Side-chain preferences of a minibinder against a Flavobacteriales deaminase

A histidine projecting from a helix marks the centre of the site considered here on 2-iminobutanoate/2-iminopropanoate deaminase from Flavobacteriales. Isoleucines and a tyrosine lie around it, and lysines line the rim. All structures and binding outcomes described below are computed rather than measured.

The target sequence is: MKRKIINTKKSPAPIGPYNQAIYINNMLFISGQIALDPKSMKLNNKSIIDETHQVMINIKNILKESEMDFNNVVKASIFLSNMDLFKEVNNIYGSYFITGNEPARETIAVKTLPMNVNVEISIIASI

The starting minibinder, of 63 residues, is: MKLDEVFIFKYKEENKLVLSLIFEDDDGFGYKIFTFKLPYDEKLVEKLKNYFSKLDDVIVRVR

Structure prediction before any mutation:
């Protein structure tokens, strides 16, 4: 099976050895997104609210490049710098889905994340 | 810049209303996010929802 590399300028360019997403077998594997603004490549992290919205926007644009939307998301992995952030992150994350059509999910706190961010979200979507 | 999405989060027990405005650059390449924290007021929630829902191509989400 031949994989397709997904690349859009509407989400942050890779800053390491990965692609924004890989499409294979009717599934889309989106690299963990952090709150980089695709234009400036600076973190949008004035608050956890703004940071989480930027992450979800970056995911949205990768989904759109693959002709998908949040209804296609089947799995989300949420990585937090501190579990005290869960309530706020969860409310914002959840607002991007239709109630009742939310994906499978895990949420964990980790010691550090790239660029010392507070939230990273990894996505698997499918047609 | 054009307004793309508006999020209104009601935290009644904390007496808090959170309003986030998401703007997209005209070329669709960058974003600006403005977040405002206000005392909870249901009349204000309804006024904000009604105002933004009348704008073309703006998605309003209330939670």
């Amino acid at each position: 099976m031949k994989r397709k590399i997904i690349n859009t300028k509407k989400s942050p360019a890779p800053i390491g050895p990965y692609n924004q997403a890989i499409y294979i077998n009717n599934m889309l594997f989106i690299s963990g997104q952090i709150a980089l603004d695709p234009k400036s490549m600076k973190l949008n992290n004035k608050s956890i609210i703004d940071e989480t919205h930027q992450v979800m926007i970056n995911i949205k644009n990768i989904l759109k490049e693959s002709e998908m939307d949040f209804n296609n998301v089947v799995k989300a992995s949420i990585f937090l710098s501190n579990m005290d952030l869960f309530k706020e992150v969860n409310n914002i994350y959840g607002s991007y889905f239709i109630t009742g059509n939310e994906p499978a999910r895990e949420t964990i706190a980790v010691k550090t994340l790239p660029m010392n961010v507070n939230v990273e979200i990894s996505i698997i979507a499918s047609i | 810049m054009k307004l793309d999405e508006v999020f209104i989060f009601k935290y009644k027990e904390e007496n808090k209303l959170v309003l986030s405005l998401i703007f997209e650059d005209d070329d669709g390449f960058g974003y600006k996010i403005f977040t405002f924290k206000l005392p909870y007021d249901e009349k204000l929630v309804e006024k904000l929802k009604n105002y933004f829902s009348k704008l073309d191509d703006v998605i309003v989400r209330v939670r």

The binder presents its strands to this histidine, H53, which meets binder residues F7, I22 and I33. Further out, binder D4 and E5 pair with target K60, D25 with target K39, and E14 with target K87. Each step makes substitutions in the parent, the best binder so far, and is judged against it.

1. F29->D + I33->T is predicted to weaken binding. On the third strand, I33 rests against target D50, H53 and Q54, whereas threonine reaches only D50. In the preceding loop, aspartate gives up the phenylalanine's contact with target K9, although it gains a hydrogen bond between its backbone and that of target K39. Both substitutions remove nonpolar surface, and either could be responsible. The starting design remains the parent.

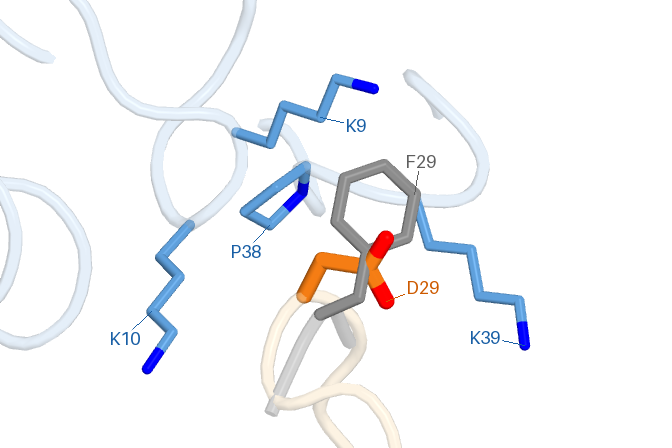
F29->D beside target K9, K10, P38 and K39, with the old side chain in gray, the new one in orange and target residues in blue. Only one of the repeated predictions is pictured each time, with dashes for its possible hydrogen bonds; a bond that most other predictions lack is treated as absent in the text.

2. With Y11->R + F29->I, the design is more likely to bind, by the model. On the first strand, Y11 touches target K87 and hydrogen-bonds to N91; arginine instead forms a salt bridge with target E88. The loop isoleucine lies against target P38 and K39, offering an aliphatic partner to the proline ring. Binder S20 also gains a hydrogen bond to target H53. The benefit cannot be divided between the substitutions, and both are carried forward.

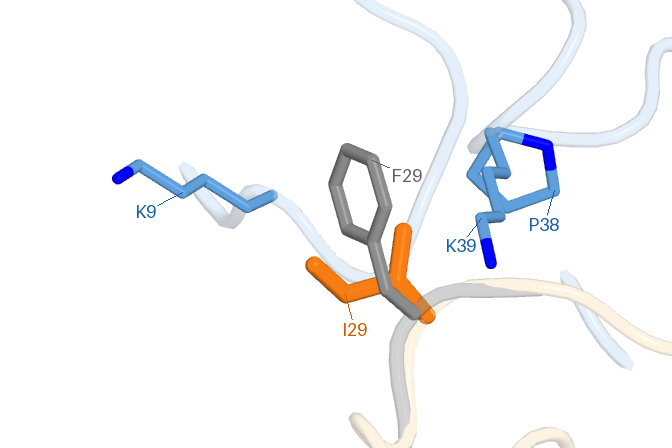
F29->I with target K9, P38 and K39.

3. E13->D + F34->Y leaves predicted binding about the same. Neither loop position 13 nor third-strand position 34 holds a steady contact with the target, before or after. Conservative changes at such positions would be expected to matter little, and the parent is kept.

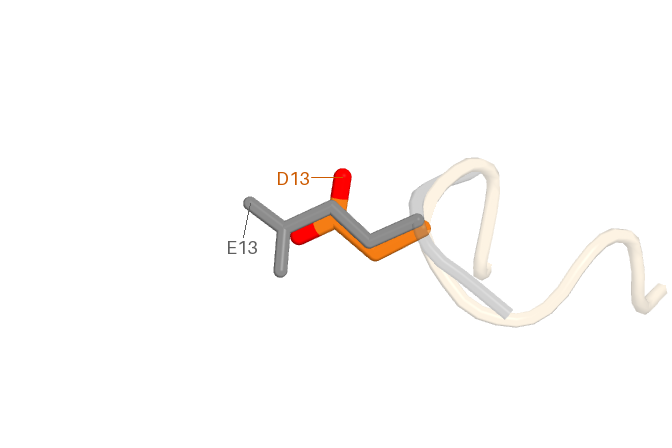
E13->D, with no target residue near enough to be drawn.

4. I33->D + R61->A is predicted to weaken binding greatly and is discarded. The model cannot place this variant reliably, so its contacts are unknown. In the parent, I33 fits among target D50, H53, Q54 and I57, while R61 on the fourth strand only grazes target S95 and Y96. Burying a carboxylate beside the acidic D50 is the likelier cause, although the two effects are not separated.

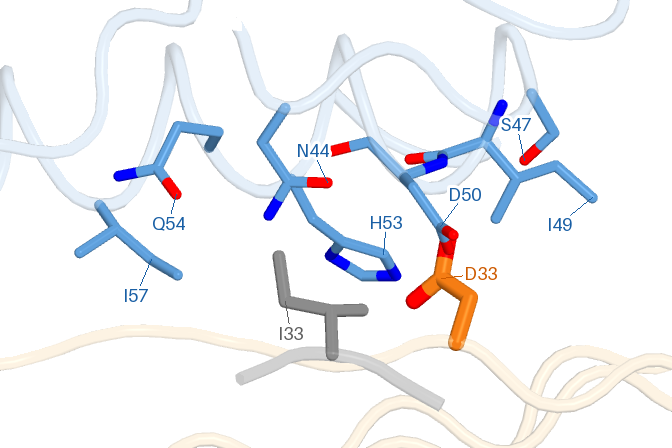
I33->D laid onto the parent's pose, near target D50, H53, Q54 and I57.

5. F9->L + Y31->H is predicted to strengthen binding. On the first strand, F9 contacts target H53, I92 and S95, of which leucine keeps only S95. On the third, histidine retains the tyrosine's backbone hydrogen bond to target D37 and its contact with I57, but loses the hydrogen bond to target N61. Smaller side chains may fit more easily, though the contacts alone do not explain the gain. Both substitutions enter the parent.

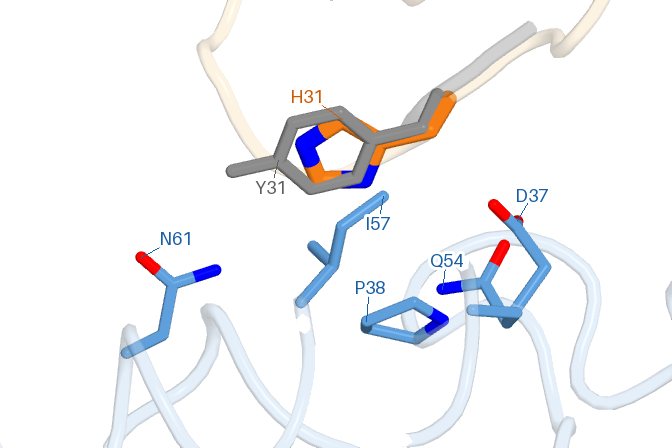
Y31->H among target D37, P38, Q54, I57 and N61.

6. H31->Y + K47->E makes the design less likely to bind, by the model. Tyrosine recovers its hydrogen bond to target N61, while position 47, on the binder's helix, has no lasting target contact in either form. Together with step 5, this suggests that histidine suits position 31 better despite the missing bond, although the charge reversal could also contribute. The parent keeps H31 and K47.

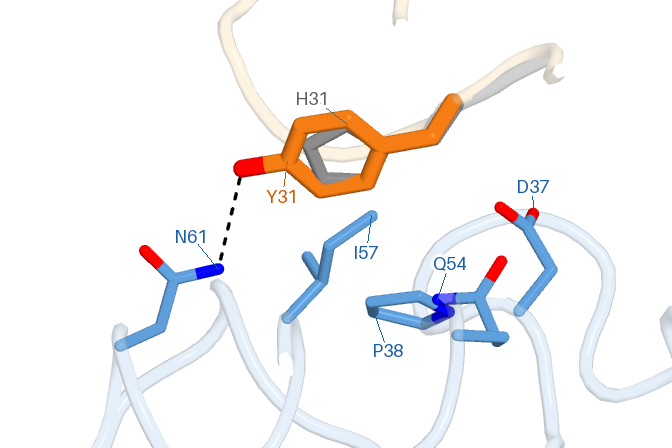
H31->Y among target D37, P38, Q54, I57 and N61.

7. L9->V + E46->Q has little effect on predicted binding and is not adopted. Leucine leans on target S95, whereas the shorter valine only skims target N91, I92 and S95. Helix position 46 stays clear of the interface. Binder R63 loses a hydrogen bond to target T99, so neither that bond nor close packing at position 9 appears essential.

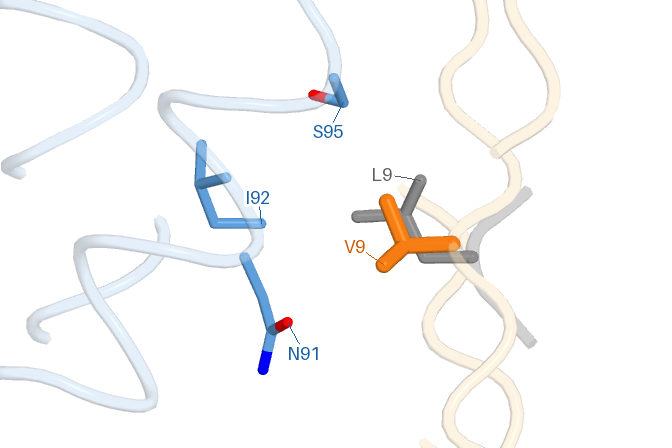
L9->V facing target N91, I92 and S95.

8. After G30->K + I33->A, the model finds the design far less likely to bind, and the parent stands. Loop position 30 brushes target D37 and K39 with either residue. Alanine, however, withdraws from target H53 and Q54 and scarcely reaches D50. Binder H31 also loses its backbone hydrogen bond to target D37, and L9 its contact with target S95. Read alongside steps 1 and 4, this suggests a need for nonpolar bulk at position 33, though replacing glycine may also strain the loop.

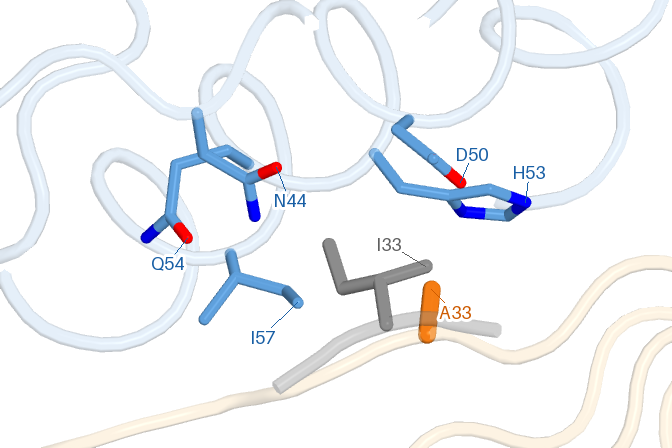
I33->A with target N44, D50, H53, Q54 and I57.

9. L9->V + K32->A is predicted to leave binding essentially unchanged. Valine again exchanges leucine's contact with target S95 for a glancing approach to N91, I92 and S95. Position 32 makes no steady target contact as lysine or alanine, probably because side chains alternate along a strand and its neighbours, H31 and I33, face the target. Neither substitution is retained.

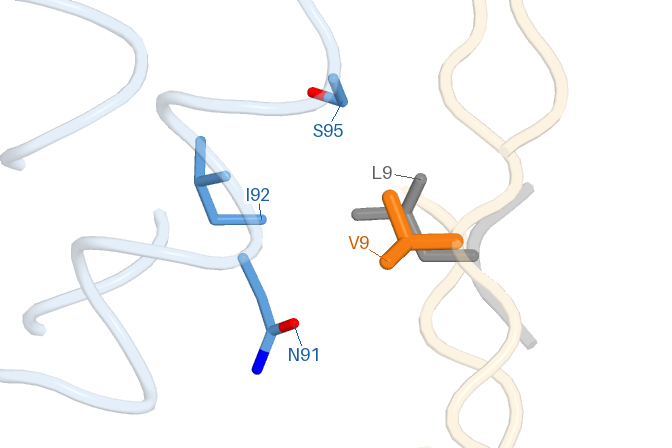
L9->V near target N91, I92 and S95.

10. F7->Q + L9->S brings a large predicted weakening of binding and is set aside. The first-strand ring of F7 sits against target H53, S95 and Y96. Glutamine still touches H53 and Y96 and adds hydrogen bonds to S95 and Y96, while serine at position 9 loses steady contact with the target. Polar groups must shed water on burial, so the new bonds plausibly fail to repay the loss of two hydrophobic side chains.

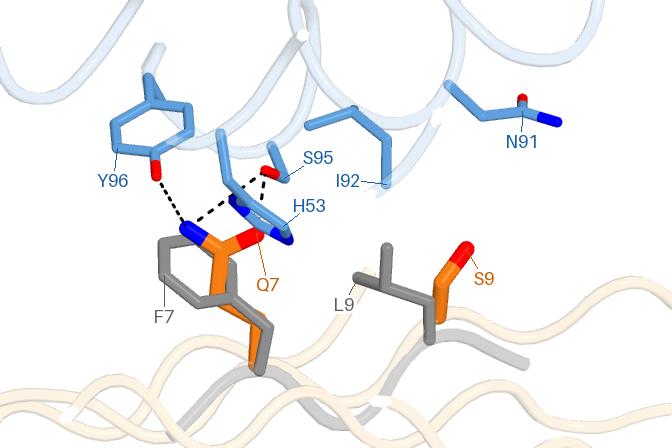
F7->Q + L9->S opposite target H53, N91, I92, S95 and Y96.

11. With L9->V + R11->A, the design is about as likely to bind as before, by the model. Alanine forfeits the arginine's salt bridge to target E88, and valine settles against target N91 instead of S95. Binder E14 loses its pairing with target K87, but binder K37 takes up E88 and V18 meets target I49. This rearrangement may compensate for the missing arginine. The parent is unchanged.

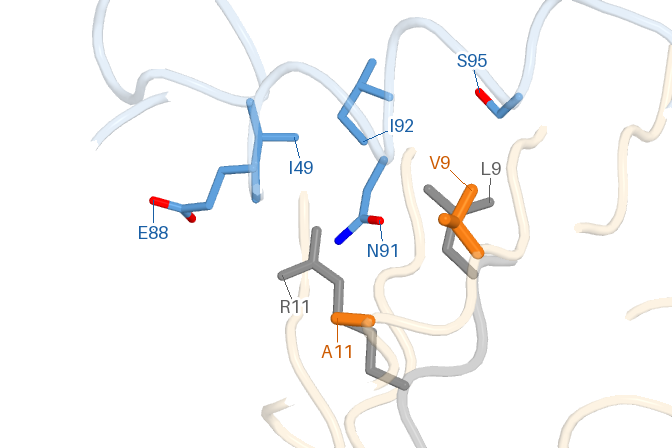
L9->V + R11->A with target I49, E88, N91, I92 and S95.

12. E5->H + D25->T is predicted to weaken binding sharply. First-strand E5 and loop residue D25 form salt bridges with target K60 and K39, respectively. Their replacements still touch these lysines but offer no negative charge, and binder L9 and I29 lose contact with target S95 and K9. The lysines seem to need acidic partners, though the share of each substitution is unresolved. Both acids stay in the parent.

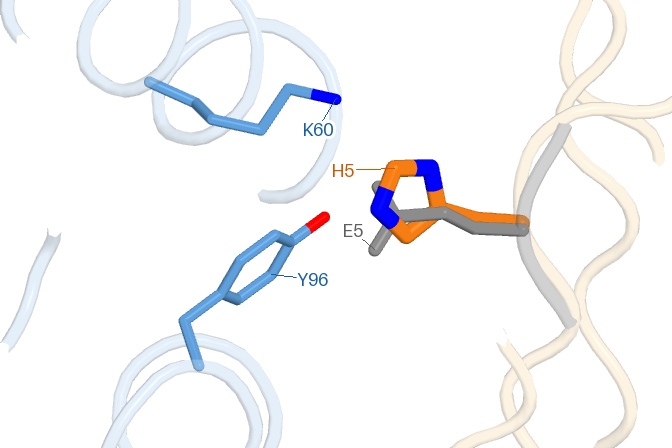
E5->H beside target K60 and Y96.

13. K37->R + R61->N makes no appreciable difference to predicted binding. On the third strand, K37 hardly reaches target I49, whereas arginine forms a salt bridge with target E88. Asparagine gives up the faint contact of R61 with target S95, and binder D4 loses its bridge to target K60. These gains and losses may cancel or may each be small, and the pair is not carried forward.

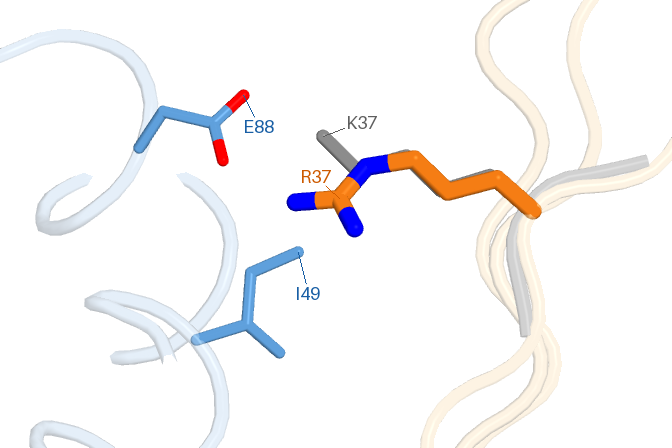
K37->R with target I49 and E88.

14. E5->D + R11->K leaves the design less likely to bind, by the model, and is rejected. The salt bridges to target K60 and E88 both survive, but lysine lacks the arginine's contact with target N91, and binder L9 shifts from target S95 to I92. Preserving charge is apparently not enough. Since alanine is tolerated at position 11 in step 11, the shorter reach of aspartate is a reasonable but unproven explanation.

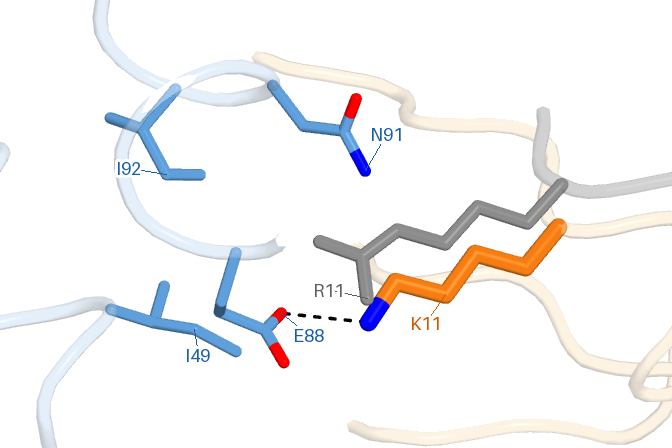
R11->K near target I49, E88, N91 and I92.

15. Under D4->R + I29->V, predicted binding holds about level, and the parent is retained. Arginine on the first strand abandons the salt bridge from D4 to target K60 and finds no steady partner. Valine in the loop keeps target P38 and K39 but no longer reaches K9. Both lost contacts appear dispensable, the first perhaps because binder E5 still pairs with K60.

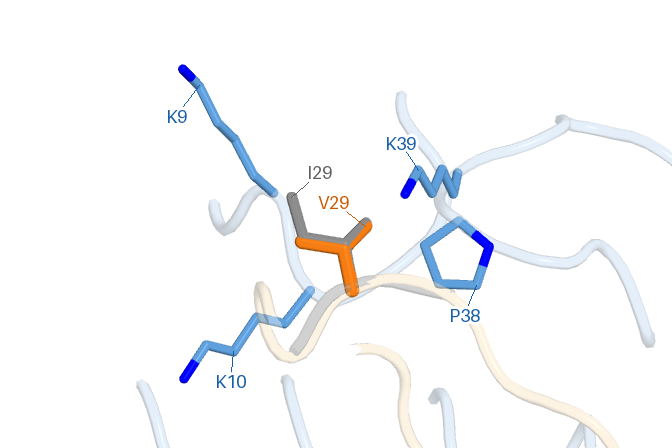
I29->V beside target K9, K10, P38 and K39.

16. F7->V + I29->V is predicted to weaken binding and is not kept. V29 behaves as in step 15, where it is tolerated, which points to position 7. There, valine touches target H53 but loses the ring's contacts with S95 and Y96, and binder I33 also slips away from target Q54. Hydrophobic character alone seems insufficient without the breadth to span this patch.

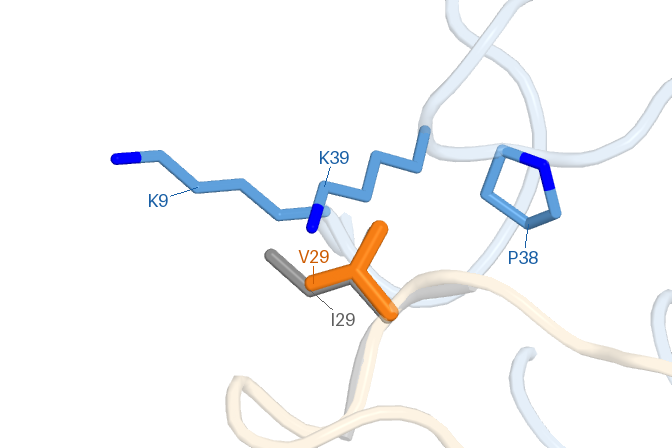
I29->V with target K9, P38 and K39.

17. L9->T + R11->L gives a design that is less likely to bind, by the model, so the parent remains. Threonine leaves target S95 and only grazes N91 and I92. Leucine keeps the arginine's contact with target N91 but cannot pair with E88, which binder K37 takes up instead. The same exchange accompanies a neutral result in step 11, so the cost may come from a hydroxyl at position 9 or a bulky nonpolar group near target E88.

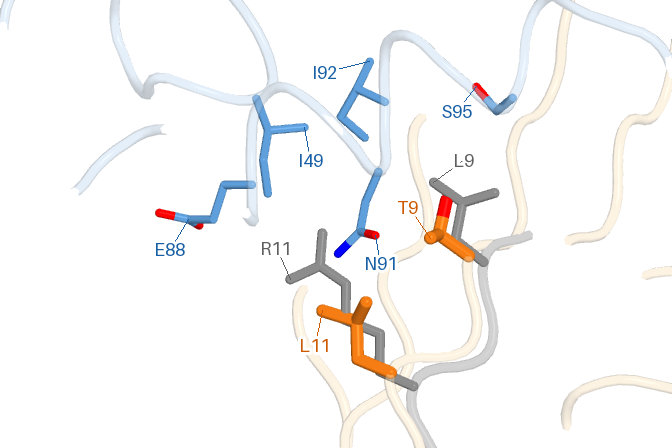
L9->T + R11->L facing target I49, E88, N91, I92 and S95.

The best design overall is the one formed in step 5, which carries F9->L + Y11->R + F29->I + Y31->H. By the model, it is far more likely to bind than the starting design, and its interface is predicted with confidence.

Its sequence is: MKLDEVFILKRKEENKLVLSLIFEDDDGIGHKIFTFKLPYDEKLVEKLKNYFSKLDDVIVRVR

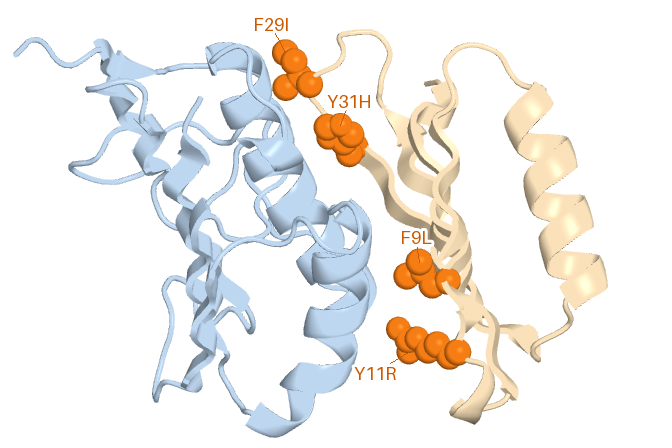
The whole final complex, with the target in pale blue, the binder in pale orange and side chains that differ from the start as orange spheres.

The predictions favor a hydrophobic centre around target H53, with a broad aromatic ring at binder position 7 and a bulky aliphatic residue such as isoleucine at 33. Binder S20, I22 and T35 accompany them but are not varied. Beside this centre, the favored combination has leucine or valine at 9, isoleucine or valine at 29 against target P38, and histidine at 31. At the rim, it has glutamate at 5 and aspartate at 25 for target K60 and K39, and a basic partner for target E88, supplied by arginine at 11 or possibly by position 37.

Because the substitutions come in pairs, these assignments remain inferences. Binder positions 4, 13, 32, 34 and 46 tolerate the changes tried. The predictions argue against small or polar residues at 7 and 33, against removing the acids at 5 and 25 together, and against trading nonpolar packing at the centre for extra hydrogen bonds.